Nanobody mutations against a KaiC-like domain-containing protein

The starting design is a 121-residue nanobody modelled against a mostly helical face of a KaiC-like domain-containing protein from Candidatus Micrarchaeota. All structures and effects described here are computed, and none has been confirmed by experiment.

Target sequence: MAEVEELYNILKEKLMKSELEETISITTTVDLPKLDLALFKILIQDNGMSGIITCINRPHTYYAKLLSTNGINADDVYYVDACSPILHTPSESFFLDTDKPEKNVWFVRDISDLSFLQIELYEVAKRLVNTSKGKRGFLLLEGLASLGLYNDPTSLGKFLHDLSIRARSFHVYMIILMEKDDALGNLIRTICDNNYQI

Starting nanobody: EVQLVESGGGTVQPGGSLRLSCEVSGTNFSIISIGWDRQAPGKQRELVATILDDGSILYADSVKGRFAISRDKDKNTVYLEMNNLKPEDTAVYYCDVIVLDPVTDFVSVSWGQGTQVTVSS

This is the structural model for those sequences.
């Protein structure tokens, strides 16, 4: 069984060998909460990185709860949440108003036009750069298969390629999570500097 | 260190036009991007328009076709031409720049003090 400690040790060795500004993919069959937690322990807890989490399949509240219940400081974690506006996801508050500011959360209401996601990621990247004060940041992109349901492969490929170029310019370590071999596997391999199977 | 000087805000009627400008000065940096954010009362600050280092331009969908961003590289000045202004464009507009310090290899962002744009009938 792949426990968080086992995933942490495996990922730590792989990630510590990566060069700065790299784009990587992690393909896994393991439980995503355990993978997420292992990554956050390495990136946030051990390395003090600021980060962007792109919330496609899970709302920002899932990630915030995962961090808080595991004692990981999330003050410099930013969310681009395309999940909450589409789904009536319960929050820990009685009311969620996506039109009002929420600390470190930017909502995207339409993932069938990737320009909305692109714009919000760019805006949030400015916030990340401001708080990192010269430290490296990370960008975690999950839900690639879900994006593919709403966008043709050419548009998605251009989006990912452009995002990787901008992440490099901002000194942001870009991590693409894939739960299984994806129809976009060849494109991801071309875009990413390293591709890991866990 | 980077300095930003903004100008061009004001009050206009719906359908009116304004031109914002931002001069960027300082030494020992490379510009990665330069552009404009805005923040309306009670809303999050949002991207309006940005010019990237490869010359590509991003616009928020709410301003496409109405706003135009341009850069005078000789003067290190960025402009935002705002046409067909609507009440929802009322906000404080901030010039921003993302720079790379070639000595430290640090990436940083600077914002201007902001300039008020008010669109009222």
């Amino acid at each position: 069984m792949a426990e968080v400690e086992e995933l942490y040790n495996i990922l730590k060795e792989k990630l510590m060998k990566s060069e700065l500004e790299e784009t990587i993919s992690i393909t896994t069959t393991v439980d995503l909460p355990k993978l997420d937690l292992a990554l956050f322990k390495i990136l946030i807890q051990d390395n003090g990185m600021s980060g962007i989490i792109t919330c496609i399949n899970r709302p920002h509240t899932y990630y915030a709860k995962l961090l808080s219940t595991n004692g990981i400081n999330a003050d410099d974690v930013y969310y681009v949440d395309a999940c909450s506006p589409i789904l009536h996801t319960p929050s820990e508050s009685f009311f969620l108003d996506t039109d009002k500011p929420e600390k470190n959360v930017w909502f995207v209401r339409d993932i069938s036009d990737l320009s909305f996601l692109q714009i919000e990621l760019y805006e949030v990247a400015k916030r990340l750069v401001n708080t990192s004060k010269g430290k490296r940041g990370f960008l975690l992109l999950e839900g690639l298969a879900s994006l593919g349901l709403y966008n043709d492969p050419t548009s998605l490929g251009k989006f990912l390629h452009d995002l990787s170029i901008r992440a490099r310019s901002f000194h942001v370590y870009m991590i693409i999570l894939m739960e299984k071999d994806d129809a976009l596997g060849n494109l991801i391999r071309t875009i990413c500097d390293n591709n890991y199977q866990i | 260190e980077v300095q930003l000087v903004e100008s061009g805000g004001g009050t206009v009627q719906p359908g009116g036009s304004l031109r914002l400008s931002c001069e960027v000065s300082g030494t020992n940096f490379s510009i990665i991007s330069i552009g404009w954010d805005r923040q309306a009362p009670g809303k999050q600050r949002e991207l309006v328009a940005t010019i990237l280092d490869d010359g590509s331009i991003l616009y928020a969908d709410s301003v496409k076709g109405r706003f135009a961003i341009s850069r005078d590289k000789d003067k290190n000045t960025v402009y935002l031409e705002m046409n067909n202004l609507k009440p929802e464009d009322t906000a404080v507009y901030y010039c921003d720049v993302i720079v790379l310090d070639p000595v430290t290899d640090f990436v940083s962002v600077s914002w201007g003090q902001g300039t008020q744009v008010t669109v009222s009938s």

Numbering is sequential along each chain rather than by an antibody scheme. The nanobody's framework lies along the target helix carrying Tyr122 and Lys126, CDR2 reaches target Arg166, and CDR1 and CDR3 meet at target Phe170. Each variant mutates the parent sequence, meaning the best nanobody so far.

I32T and L52F change binder Ile32, which rests on target Phe170, and Leu52, which lies against target Tyr122 and Arg166. Introduced together, they are an improvement for predicted binding, and both enter the parent sequence. The new residues keep the same partners, although binder Asp53 loses its salt bridge to Arg166. The aromatic ring may cover Tyr122 and Arg166 better than leucine does.

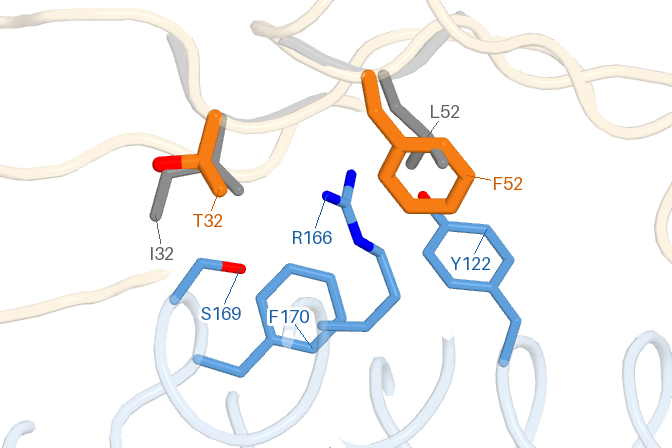
L52F and I32T near target Tyr122, Arg166 and Phe170, with old side chains gray, new ones orange and target residues blue. In every panel, a dashed line is a polar contact in that particular model; some don't hold up in repeat predictions, and the text doesn't count them.

D96N and D105L replace binder Asp96, which forms a salt bridge with target Lys126, and Asp105, whose backbone hydrogen-bonds to target His171. The variant is modelled as a severely compromised binder. Asn96 only grazes Lys126, Leu105 rests on His171, and several contacts elsewhere disappear. The lost charge pair is a plausible cause.

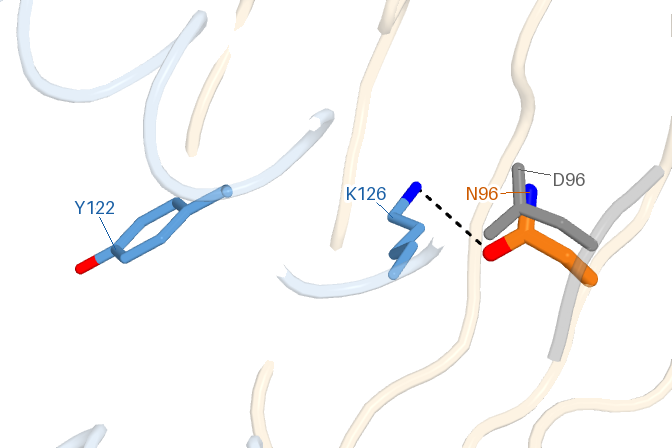
D96N beside target Tyr122 and Lys126.

S108V and V109L alter binder Ser108, which skims target Val129, and Val109, which sits on target Val129 and Asn130. Predicted affinity goes down. Val108 stays peripheral, while Leu109 trades Val129 for target Lys126. Binder Asp96 and Trp111 stop packing against that lysine, suggesting that leucine crowds them.

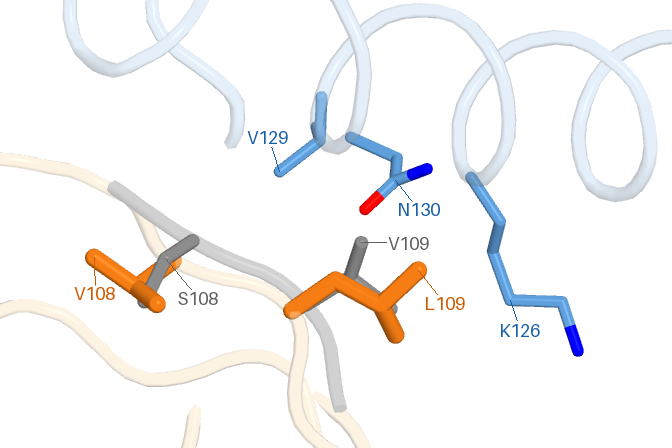
V109L and S108V with target Lys126, Val129 and Asn130.

D96I and D105N replace the binder aspartates that contact target Lys126 and His171. In this binder, the pair is a major setback for predicted binding. No reliable pose emerges, so new contacts cannot be read, but isoleucine has no charge to offer the lysine.

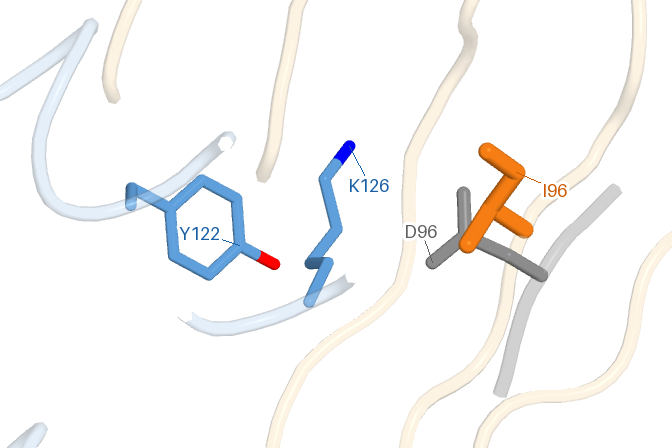
D96I beside target Tyr122 and Lys126.

F52I exchanges the binder ring lying on target Tyr122 and Arg166 for a branched aliphatic chain. The variant behaves in prediction as a far weaker binder, with no dependable placement. Since leucine allowed a pose in the starting design, isoleucine's branching near the backbone may matter as well as the missing ring.

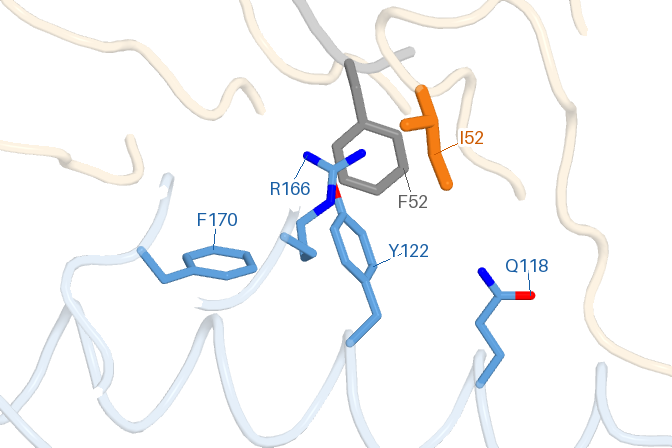
F52I among target Gln118, Tyr122, Arg166 and Phe170.

D53Q and L58Q change binder Asp53, now only brushing target Arg166, and Leu58, which leans on target Gln118 and Tyr122. Computed affinity drops sharply. The nanobody adopts a different pose, with the Gln53 backbone hydrogen-bonded to target Glu123 and Gln58 to target Asn130. Losing a nonpolar contact beside Tyr122 may undermine the original arrangement.

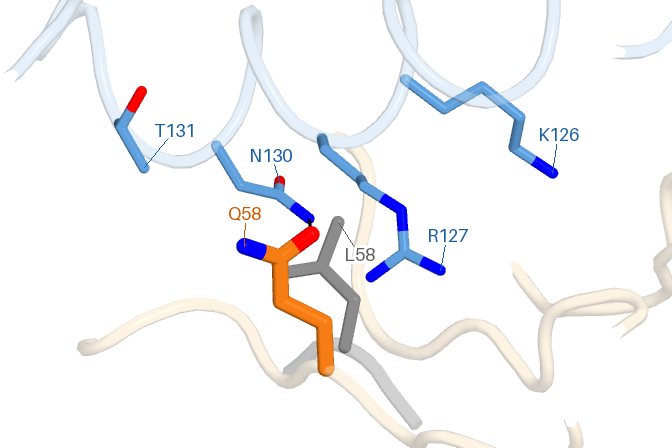
L58Q near target Lys126, Arg127 and Asn130, with the old binder laid onto the new pose.

I98Y replaces binder Ile98, which nestles against target Lys126 and Phe170. The mutation is a large setback for modelled binding. The complex cannot be placed with confidence, perhaps because a rigid tyrosine is too bulky for this spot.

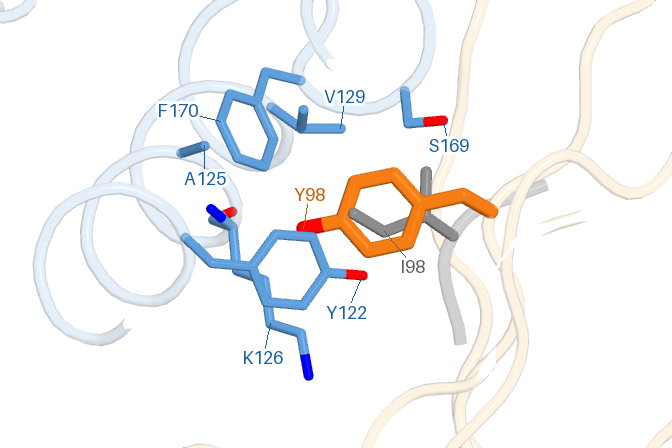
I98Y among target Tyr122, Lys126, Val129 and Phe170.

D96N and S108A remove the binder charge paired with target Lys126 and trim the serine near target Val129. The variant is predicted to be a compromised binder. Asn96 hydrogen-bonds to Lys126 and Ala108 remains marginal, while binder Val109 and Trp111 lose contact with target Asn130. A neutral hydrogen bond seems an incomplete substitute for the salt bridge.

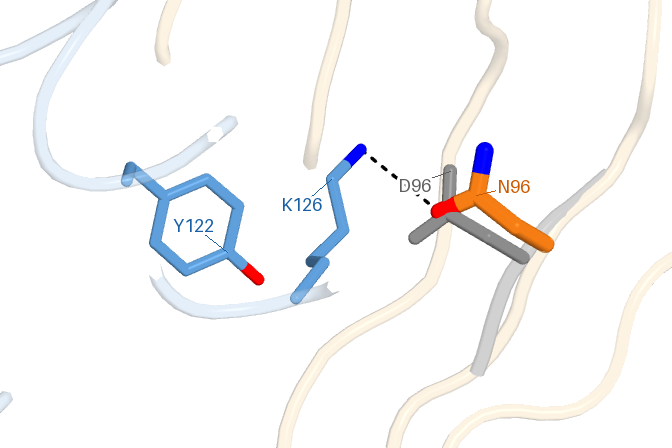
D96N with target Tyr122 and Lys126.

F52R and I98M change binder Phe52, on target Tyr122 and Arg166, and Ile98, on target Lys126 and Phe170. Expected affinity falls steeply, and no trustworthy pose results. Arginine could be repelled by Arg166, and flexible methionine may fit less snugly, but their effects cannot be separated.

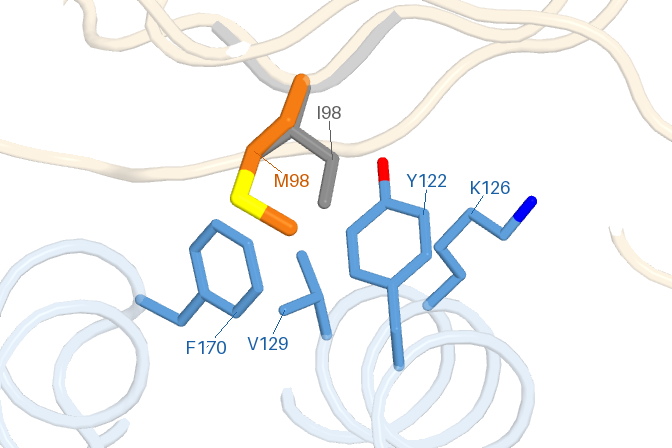
I98M near target Lys126, Val129 and Phe170, with the variant laid onto the earlier design's pose.

D96L and D105T substitute the binder's salt bridge partner for target Lys126 and the aspartate beside target His171. Together they are a severe setback for predicted binding, leaving the pose uncertain. Every replacement of Asp96 fares poorly, which points to its charge, although each comes with a second mutation.

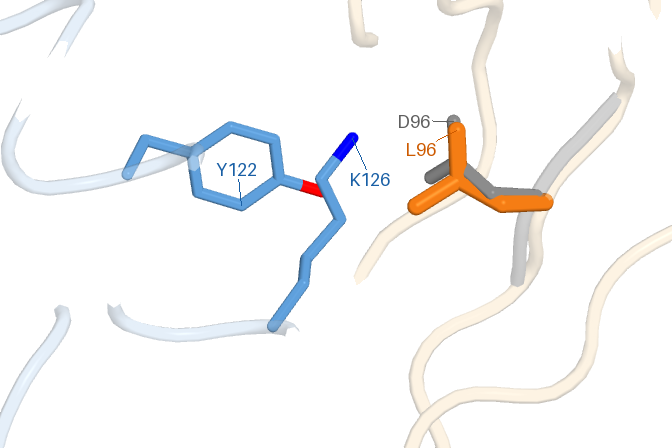
D96L by target Tyr122 and Lys126, with the variant laid onto the earlier design's pose.

I98F puts a ring where binder Ile98 meets target Lys126 and Phe170. The variant is modelled as a much poorer binder. Phe98 keeps both partners and adds target Val129, but binder Thr32 and Val107 come away from Phe170. As with tyrosine, excess bulk is the likely problem.

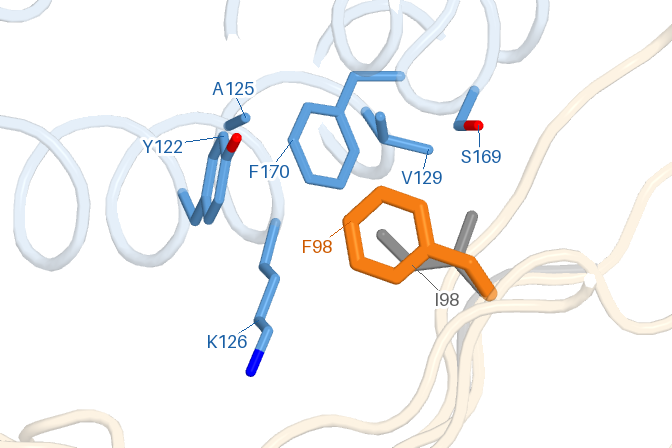
I98F among target Tyr122, Lys126, Val129 and Phe170.

F106W and V107Y enlarge binder Phe106, on target Gly134, and Val107, on target Phe170 and His171. Predicted affinity declines. Trp106 adds target Lys133, and Tyr107 hydrogen-bonds to the backbone of target Ser169. However, binder Asp54 loses its salt bridge to target Arg166 and binder Ile98 leaves target Lys126, so fitting the larger rings may cost more than it gains.

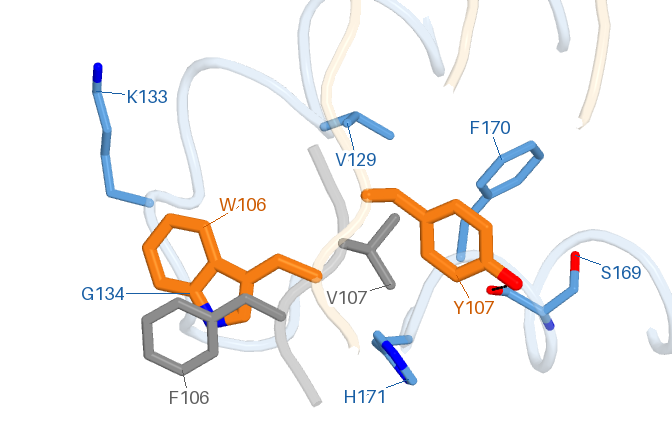
V107Y and F106W with target Lys133, Gly134, Ser169, Phe170 and His171.

F106I and V107L change the same binder pair, facing target Gly134, Phe170 and His171. They are an improvement for computed binding and join the parent sequence. Ile106 keeps Gly134, Leu107 reaches target Val129 as well as Phe170 and His171, and binder Phe52 now touches Phe170. Better nonpolar packing around that ring probably outweighs the contacts lost by binder Gln44.

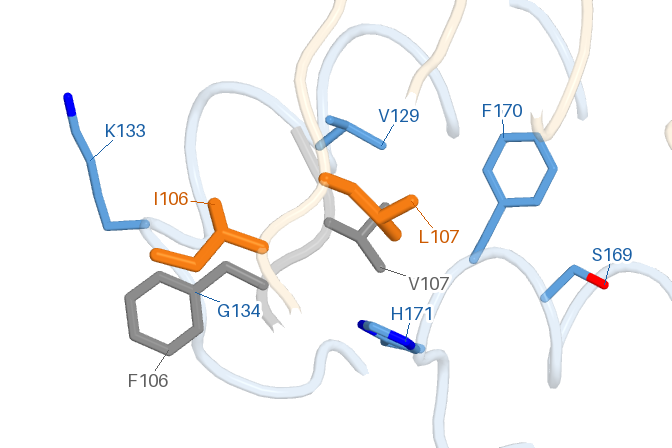
V107L and F106I with target Val129, Gly134, Phe170 and His171.

T32I restores the original residue where binder Thr32 touches target Ser169 and Phe170. The variant is predicted to bind about as well as the parent sequence, which stays unchanged. Ile32 keeps both contacts. This tolerance suggests that L52F supplied the earlier gain, though the background now differs.

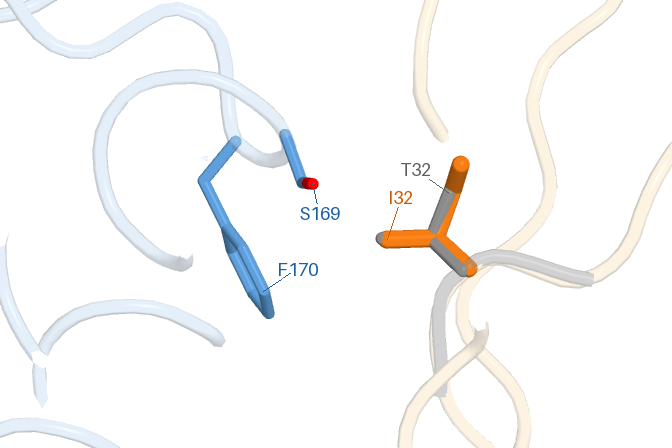
T32I beside target Ser169 and Phe170.

T32H and V109Y alter binder Thr32, on target Ser169 and Phe170, and Val109, now against target Lys126, Val129 and Asn130. Predicted affinity is essentially flat, and neither mutation is kept. His32 hydrogen-bonds to Ser169, while Tyr109 retains Lys126 and makes a backbone hydrogen bond to Asn130 but leaves Val129. The new bonds may simply offset lost packing.

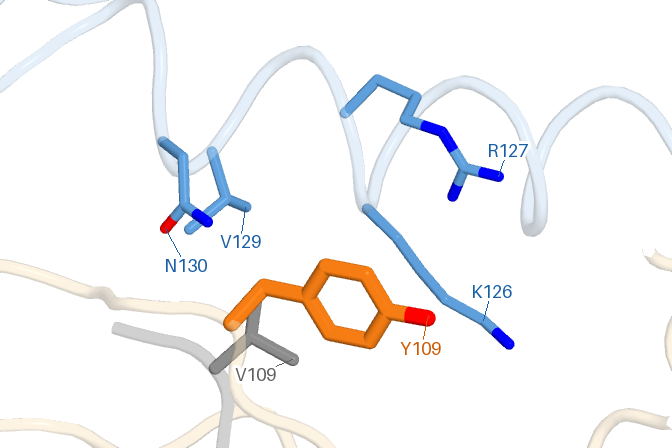
V109Y near target Lys126, Arg127, Val129 and Asn130.

S56G removes the side chain of binder Ser56, which scarcely reaches target Arg166. The variant is modelled as an improved binder and becomes the parent sequence. Gly56 also makes little contact, but nearby binder Asp54 gains a salt bridge to Arg166. Glycine's backbone freedom may let CDR2 position that aspartate better.

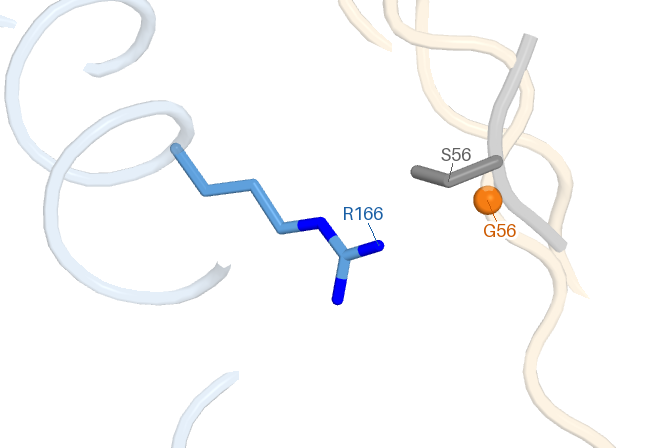
S56G near target Arg166.

F52I, in this newer parent sequence, removes a binder ring touching target Tyr122, Arg166 and Phe170. It is a major setback for predicted binding. Ile52 keeps Tyr122 and Arg166 but misses Phe170, and binder Thr32 loses target Ser169. The ring's value appears to lie partly in its reach across this patch.

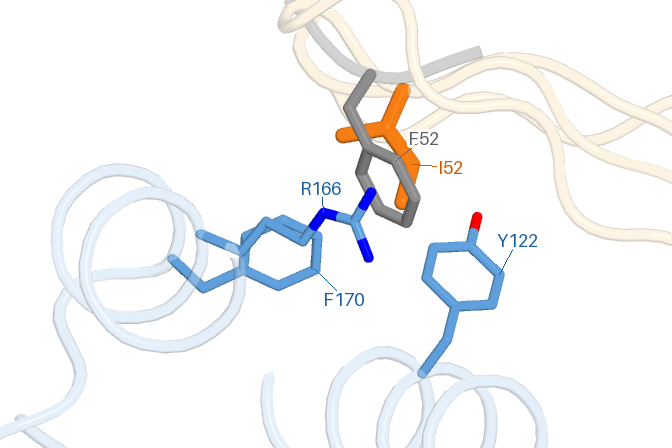
F52I with target Tyr122, Arg166 and Phe170.

The best design carries I32T, L52F, S56G, F106I and V107L. Its interface is confidently modelled, and its predicted binding is far better than that of the starting design.

Final nanobody: EVQLVESGGGTVQPGGSLRLSCEVSGTNFSITSIGWDRQAPGKQRELVATIFDDGGILYADSVKGRFAISRDKDKNTVYLEMNNLKPEDTAVYYCDVIVLDPVTDILSVSWGQGTQVTVSS

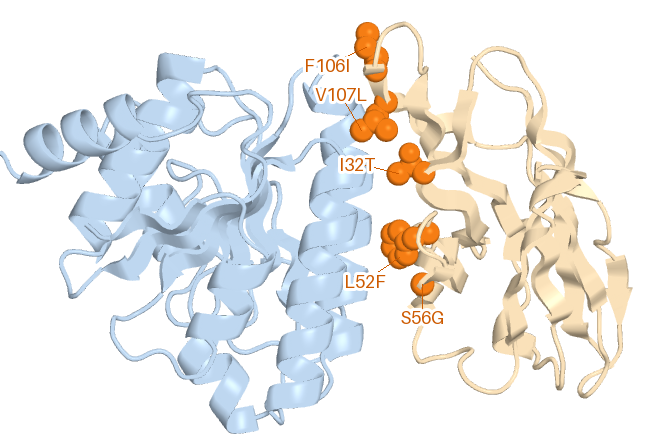
The final complex, with the target pale blue, the binder pale orange and side chains that differ from the start as orange spheres.

The predictions favor a binder that covers target Tyr122, Val129 and Phe170 with well-fitted nonpolar side chains: phenylalanine at binder position 52, isoleucine at 98, valine at 109 and, judging from paired mutations, leucine at 58 and 107 with isoleucine at 106. They also favor acidic partners for the target's positive residues, with binder Asp96 facing Lys126 and binder Asp54, apparently helped by Gly56, facing Arg166. Binder position 32 is tolerant. They disfavor aromatic rings at 98, isoleucine at 52, large rings at 106 and 107 together, and variants that neutralize 96. Extra local contacts appear to offer little when they displace existing ones.